# Designing a nanobody against a DUF3168 protein

The target is a DUF3168 domain-containing protein from the Terrabacteria group of bacteria, possibly one domain of a longer chain. The site centers on one face of a helix and the loop that follows it.

Target sequence: MRLEEAINQFMQPKLSNRLYPYVLPQKPVLPAVVYNSVSIERVHALQKDTGFVKHRLQFSTYAKTAKQATETASIIRAELSDFSGDMAGLSIGGVLLISEVTDYEKDTDLYSVKVEFEFQYEEG

The starting binder, a 115-residue nanobody: EVQLVESGGGLVQAGESLRLSCAASGSLFGVDGMGWYRQPPGKQREGVAAIYSNGGTAYAESVKGRFAISKANAKNTVYLQMNSLRPEDTAVYYCKVVTREGTYWGQGTQVTVSS

Modelled complex:
């Protein structure tokens, strides 16, 4: 919850305010990006919740051309790969690029680039 | 791989300017973006400015209007023009380059702004 708010504040202006949680709006202006939580792992030590979280998020870029999808995904990678420090008031320990999948979605006639990151932070 | 060399740091008085340079060398395939980060004394590293593969730029709110990022593609060099410097801008400045093959950081250059 707090991470998703930080991501929204941090990334919205860099993605032309076309960043959406979970699903695209109807008739979206493209290119557009959807983000969603994939998994949240709480780190424990000695029968104790340490407050550290490994939080995987996927960013799914959709565009009418492969070039637009790739260029938009490049902004996401440039900003988030190996990020650490302050993200909109949340202290991020690190961000690891996990995977990337590029595809053409025949049913919607859109190109997609889906990038997954692991965010490491202390949940306060 | 990719090597980054920062230069242009130093000691200056408040209100003065500096220009930082970051020269990239090596295998530069699929550059997503280049940027500057800084780590003030005793604080976490924070983003300062970025320039993306499509030519777009982004700045931290604290430096907008004072700092300008630019790139010389022929030299694989990114610049940070820092104007109207304040003591709060005192930090180690790091260059970051994100490529298809990975993320690369420079060793950092110290900027110290005295009042």
């Amino acid at each position: 919850m707090r991470l998703e708010e930080a991501i929204n504040q941090f990334m919205q202006p860099k993605l032309s305010n076309r960043l959406y949680p979970y699903v695209l709006p109807q008739k979206p202006v493209l290119p557009a990006v959807v983000y969603n939580s994939v998994s949240i792992e709480r780190v424990h030590a000695l029968q104790k919740d340490t407050g550290f979280v490994k939080h995987r998020l996927q960013f799914s870029t959709y565009a009418k051309t492969a070039k637009q999808a790739t260029e938009t995904a490049s902004i996401i990678r440039a900003e988030l790969s190996d990020f650490s420090g302050d993200m909109a008031g949340l202290s991020i320990g690190g961000v690891l690029l996990i995977s990337e999948v590029t595809d053409y979605e025949k049913d919607t006639d859109l190109y997609s680039v889906k990038v997954e990151f692991e965010f490491q932070y202390e949940e306060g | 791989e990719v090597q980054l060399v920062e230069s242009g740091g130093g000691l200056v008085q408040a209100g003065e300017s500096l220009r930082l340079s970051c020269a990239a060398s090596g295998s530069l395939f699929g550059v997503d973006g280049m940027g500057w980060y800084r780590q003030p004394p005793g604080k976490q590293r924070e983003g300062v400015a970025a320039i993306y593969s499509n030519g777009g730029t982004a700045y931290a709110e604290s430096v907008k209007g004072r700092f300008a990022i630019s790139k010389a593609n022929a030299k694989n060099t990114v610049y940070l023009q820092m104007n109207s410097l304040r003591p709060e801008d005192t930090a180690v400045y790091y260059c970051k380059v994100v490529t298809r093959e990975g993320t690369y950081w420079g060793q950092g250059t110290q900027v110290t702004v005295s009042s």

Residues are numbered sequentially along each chain, without an antibody scheme. All structures and outcomes here come from computation, not from measured binding. Each design is made from and compared with the current lead, the best design up to that point.

## The helix face

Q: What does D32G, in the binder's CDR1, do?

A: It is predicted to impair binding severely. Asp32 forms a salt bridge with target Arg77, hydrogen bonds to Ser74, and rests against both and Ala78. Glycine has no side chain to do this, and the variant finds no reliable pose.

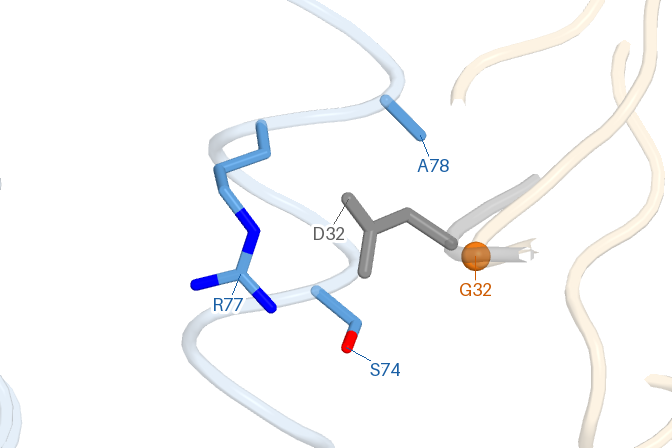
D32G overlaid on the lead's pose near Ser74, Arg77 and Ala78, with the old side chain gray, the new orange and target residues blue. Throughout, dashed lines are the polar contacts of just the one model drawn; the text counts only contacts that most of the models share.

Q: How does the amide version, D32N, fare?

A: It is predicted to be very harmful. Asparagine keeps aspartate's size and can hydrogen bond, yet no convincing complex emerges. This suggests that the negative charge facing target Arg77 matters.

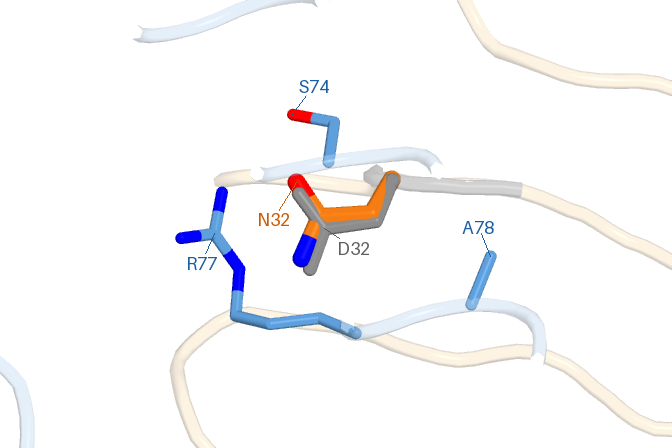
D32N on the lead's pose, with target Ser74, Arg77 and Ala78.

Q: What about S53Y, in CDR2?

A: Predicted binding falls sharply. Ser53 only grazes target Ser74, and with tyrosine the placement becomes uncertain. A large ring may not fit so near the helix.

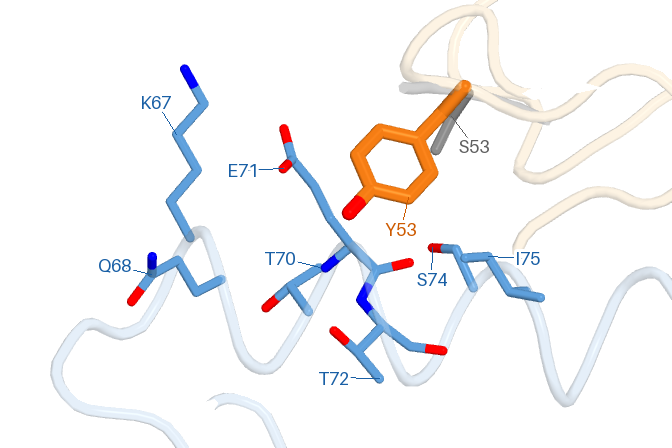
S53Y on the lead's pose, near target Glu71, Ser74 and Ile75.

Q: What follows from V98N, in CDR3?

A: A large loss of binding is predicted. Val98 lies against target Ala78 and Ser81, while the asparagine variant has no dependable pose. A polar amide is probably a poor partner for alanine's methyl group.

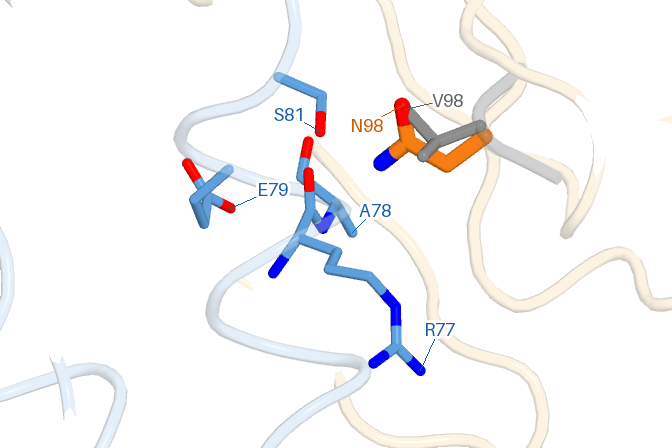
V98N on the lead's pose, beside target Ala78 and Ser81.

Q: How does D32S compare with the current lead?

A: It is predicted to bind far worse, and cannot be placed with confidence. Serine's hydroxyl could in principle bond to target Ser74, but it cannot replace the salt bridge to Arg77.

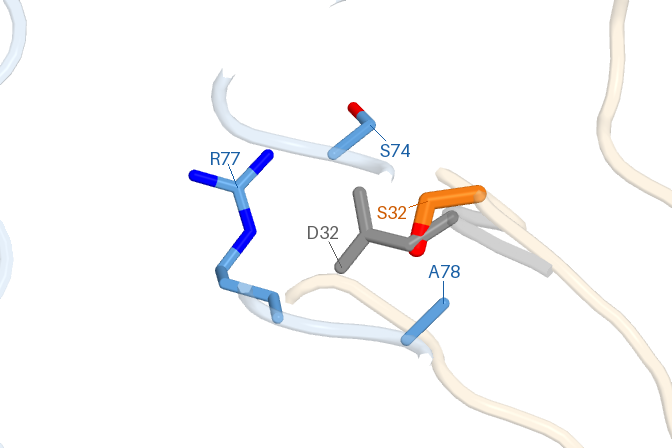
D32S on the lead's pose, facing target Ser74, Arg77 and Ala78.

Q: What happens with Y52W, in CDR2?

A: The mutation is predicted to impair binding greatly. Tyr52 covers target Ile75, Ala78 and Glu79, and hydrogen bonds to Glu79. Tryptophan yields no trustworthy pose, perhaps because its ring is broader and its hydrogen bond donor sits elsewhere.

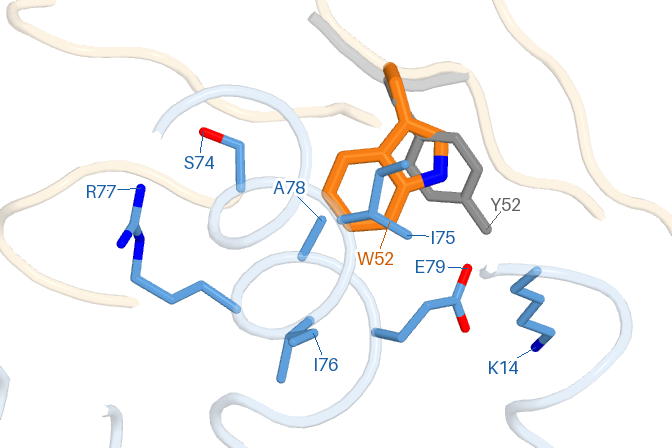
Y52W on the lead's pose, near target Ile75, Ala78 and Glu79.

Q: And an aromatic ring in CDR1, D32F?

A: This is predicted to be strongly harmful. Phenylalanine offers neither a charge for target Arg77 nor a hydrogen bond for Ser74, and the complex no longer settles convincingly.

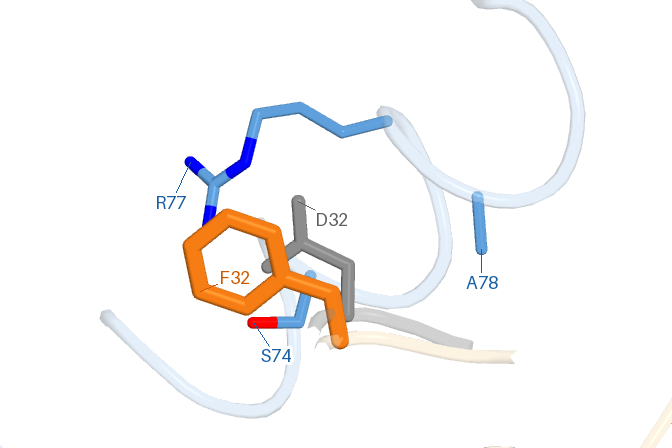
D32F on the lead's pose, with target Ser74, Arg77 and Ala78.

## CDR3 and the loop after the helix

Q: What is the effect of K96F, at the base of CDR3?

A: Binding is predicted to suffer badly. Lys96 hydrogen bonds to the backbone of target Ser81, which phenylalanine's side chain cannot do. That loss, the added bulk or both may explain why no reliable pose remains.

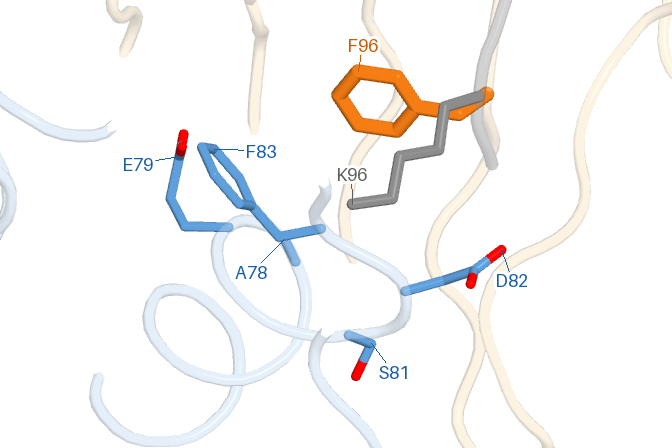
K96F on the lead's pose, near target Ser81, Asp82 and Phe83.

Q: How does T103E, later in CDR3, turn out?

A: It is predicted to impair binding heavily. Thr103 sits against target Asp82, and the glutamate variant has no well-defined placement. A longer, negative side chain would plausibly crowd and repel that aspartate.

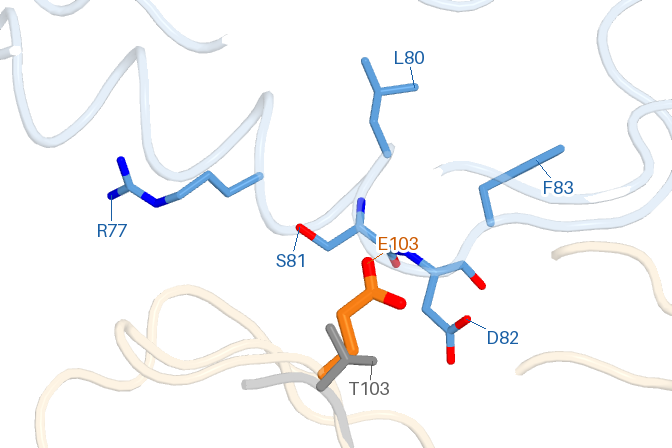
T103E on the lead's pose, next to target Ser81 and Asp82.

## CDR1 and CDR2 beside the helix

Q: What does removing a side chain with S53G do?

A: Much weaker binding is predicted, with no credible pose. Ser53's faint contact with target Ser74 does not explain so large an effect. Since tyrosine also fares poorly, serine may help maintain the shape of CDR2.

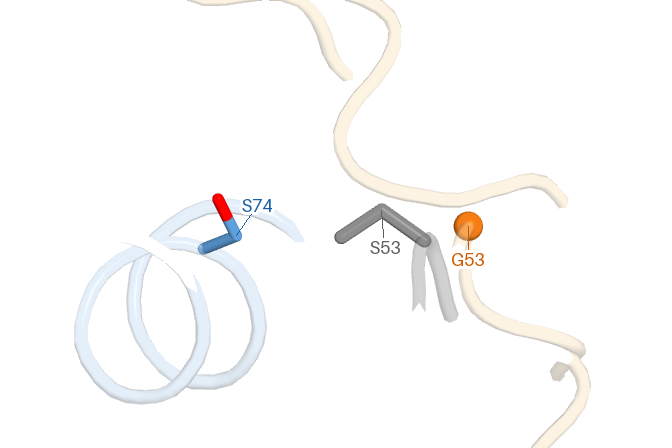
S53G on the lead's pose, with target Ser74.

Q: What about a positive charge in CDR2, Y52R?

A: It is predicted to be highly harmful. Arginine could in principle pair with target Glu79, but no dependable complex forms. Its flexible chain probably cannot reproduce the way tyrosine covers Ile75 and Ala78 while holding a hydroxyl in place.

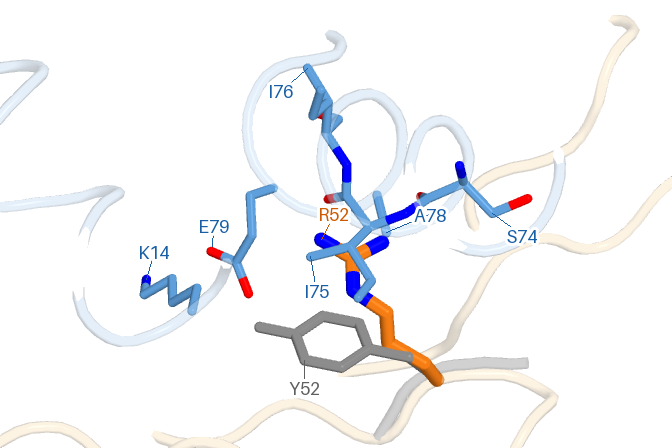
Y52R on the lead's pose, near target Ile75, Ala78 and Glu79.

Q: What comes of F29S, in CDR1?

A: It is predicted to improve binding, and becomes the current lead. Neither Phe29 nor Ser29 touches the target consistently, so contacts do not explain the gain. An indirect effect on CDR1's shape is possible.

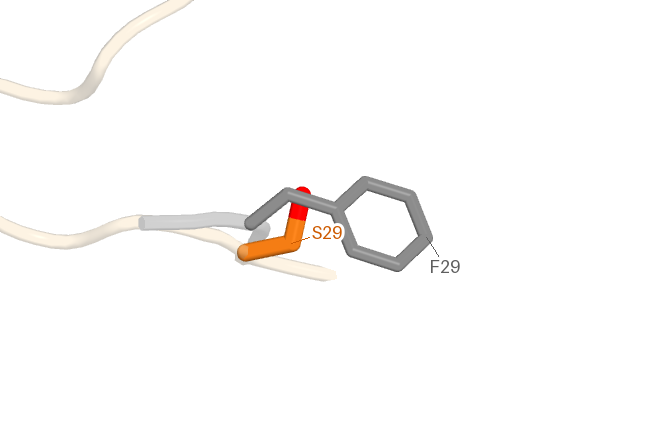
F29S, with no target residue close enough to be drawn.

Q: With Ser29 in place, how does D32L fare?

A: A steep drop in binding is predicted, and the pose becomes unreliable. Leucine branches like aspartate but is nonpolar, so it cannot keep the bonds to target Ser74 and Arg77. Similar shape appears insufficient.

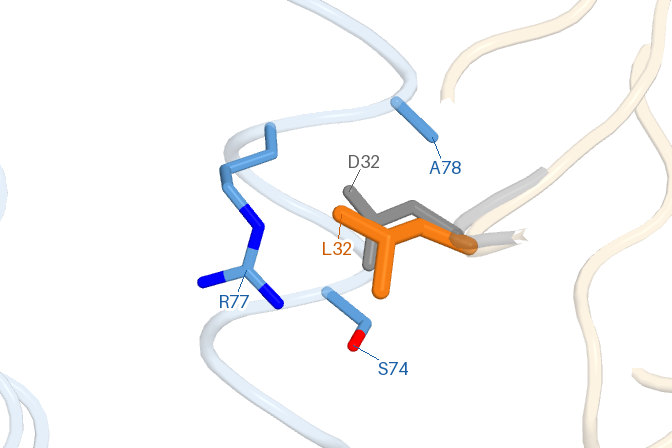
D32L on the lead's pose, facing target Ser74, Arg77 and Ala78.

Q: What happens next door, with G33Y?

A: Tyrosine is predicted to be very harmful here. Gly33 just brushes target Ala78, and the variant cannot be positioned with any certainty. There may be little room between the binder's backbone and the helix.

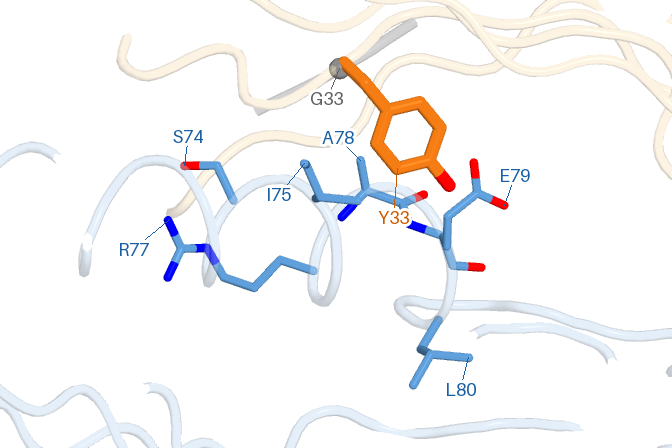
G33Y on the lead's pose, near target Ser74, Arg77 and Ala78.

Q: And G33I at the same position?

A: It too is predicted to impair binding severely, leaving no convincing pose. Isoleucine might seem a natural partner for target Ala78, but its bulk may obstruct the approach or distort a backbone that glycine accommodates.

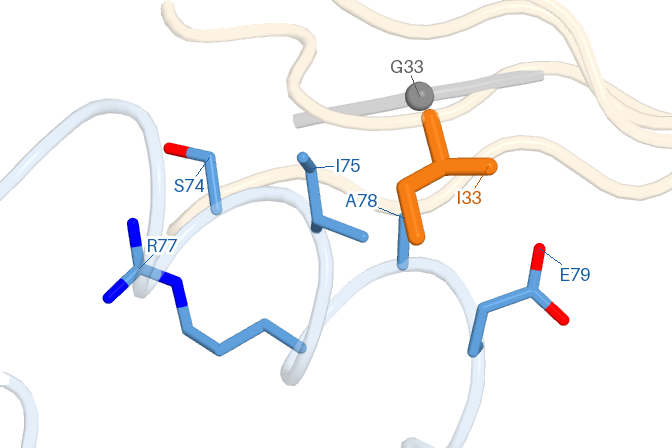
G33I on the lead's pose, beside target Ile75, Ala78 and Glu79.

## CDR2 and CDR3 across the site

Q: What does A58Y, at the end of CDR2, do?

A: It is predicted to be helpful, and joins F29S in the current lead. Ala58 makes only marginal contact with target Lys14 in the previous lead, whereas Tyr58 lies against both Pro13 and Lys14. Proline's ring and lysine's hydrocarbon stem suit an aromatic face, which likely explains the gain.

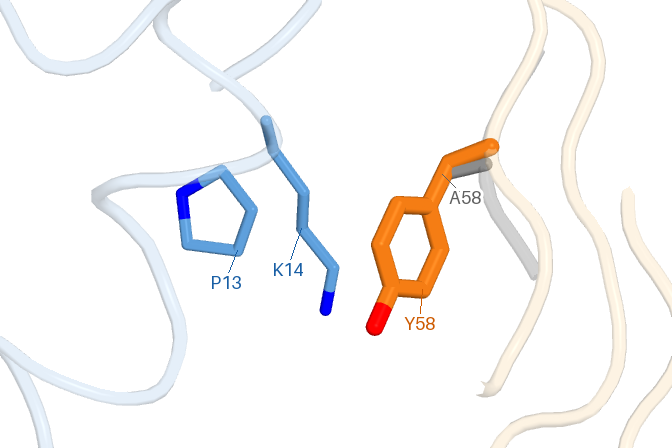
A58Y with target Pro13 and Lys14.

Q: What is the effect of dropping a hydroxyl with Y52F?

A: Predicted binding is far poorer, with no secure placement. Phenylalanine retains the ring that covers target Ile75 and Ala78 but cannot hydrogen bond to Glu79. Together with the tryptophan and arginine designs, this suggests that both ring and hydroxyl are needed.

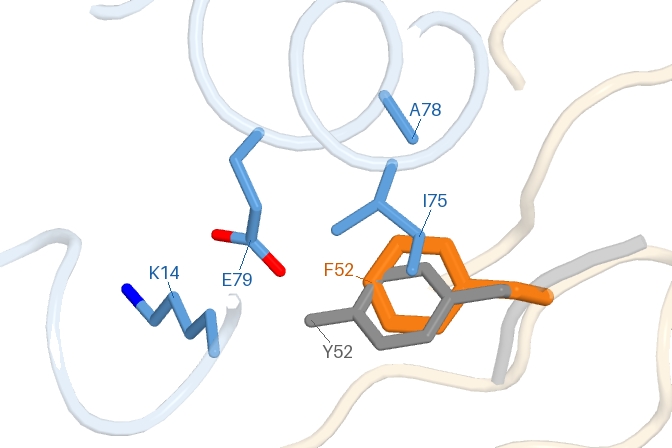
Y52F on the lead's pose, near target Ile75, Ala78 and Glu79.

Q: How does V98L, in CDR3, compare?

A: It is predicted to do substantial harm. Val98 contacts target Ala78 in the current lead, and leucine gives no reliable pose despite also being nonpolar. Leucine and asparagine both branch farther from the backbone than valine, so compact shape may be what counts.

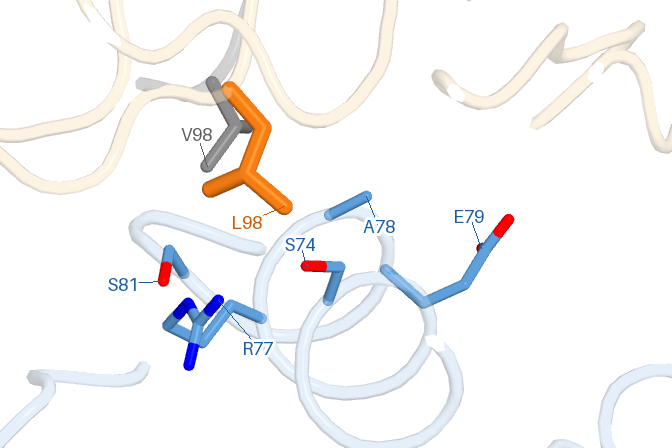
V98L on the lead's pose, beside target Ala78 and Ser81.

Q: What about T103S, also in CDR3?

A: It is predicted to improve binding, and is carried forward. Ser103 keeps threonine's contact with target Asp82, while the binder's framework Trp105 gains a hydrogen bond to the Asp82 backbone. Removing a methyl group may let that loop settle closer.

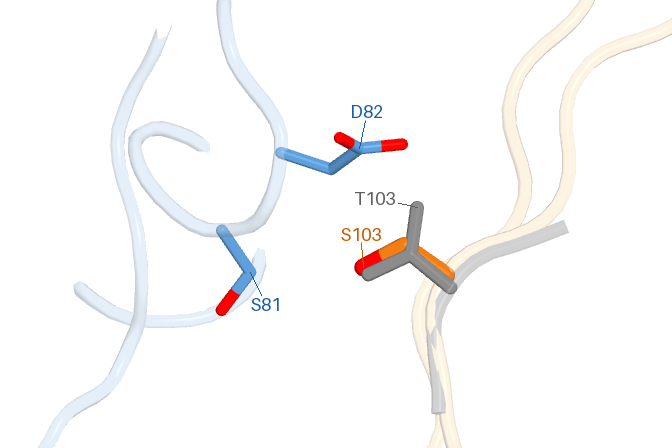
T103S with target Ser81 and Asp82.

## The whole interface

The best design is F29S/A58Y/T103S. It is predicted to bind far better than the starting nanobody, and its interface is modelled with confidence.

Its sequence: EVQLVESGGGLVQAGESLRLSCAASGSLSGVDGMGWYRQPPGKQREGVAAIYSNGGTYYAESVKGRFAISKANAKNTVYLQMNSLRPEDTAVYYCKVVTREGSYWGQGTQVTVSS

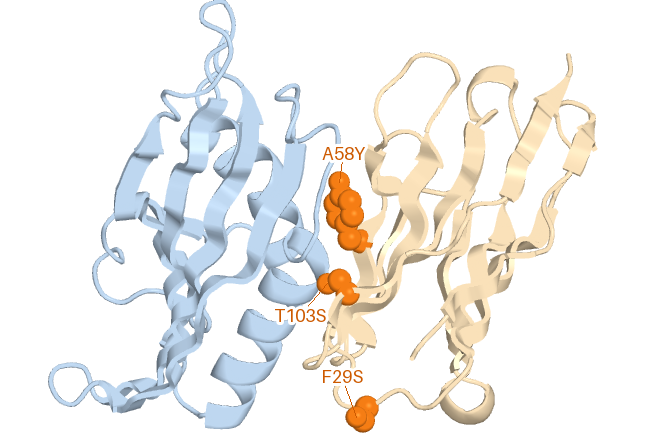
The final complex, with the target pale blue, the binder pale orange and side chains that differ from the start as orange spheres.

Along the target's helix, the predictions favor a closely fitted core. Binder position 32 calls for aspartate, whose charge meets Arg77 and which hydrogen bonds to Ser74. Position 52 calls for tyrosine, with a ring over Ile75 and Ala78 and a hydroxyl for Glu79. Compact, nonpolar Val98 suits Ala78, and Gly33 and Ser53 are best retained despite their slight contacts.

At the following loop, the predictions favor hydrogen bonding from binder Lys96 to the Ser81 backbone, and a small, neutral Ser103 alongside Trp105 at Asp82. Toward the edge, they favor tyrosine at 58 against target Pro13 and Lys14. Serine is preferred to phenylalanine at 29, for reasons that remain unclear.

Other modelled contacts are untested by mutation. The binder's framework Tyr37 meets target Phe83, Gln44 hydrogen bonds to Ser91, and Arg45 bonds to Ser84 and the Asp86 backbone. Binder Asn54 touches Glu71, and binder Arg100 forms a salt bridge with target Glu100 while lying near the like-charged Arg77.

The predictions argue against removing the charge at 32, replacing the tyrosine at 52, adding bulk at 33, 53 or 98, exchanging Lys96 for a nonpolar ring, and placing an acidic side chain at 103 beside the target's Asp82.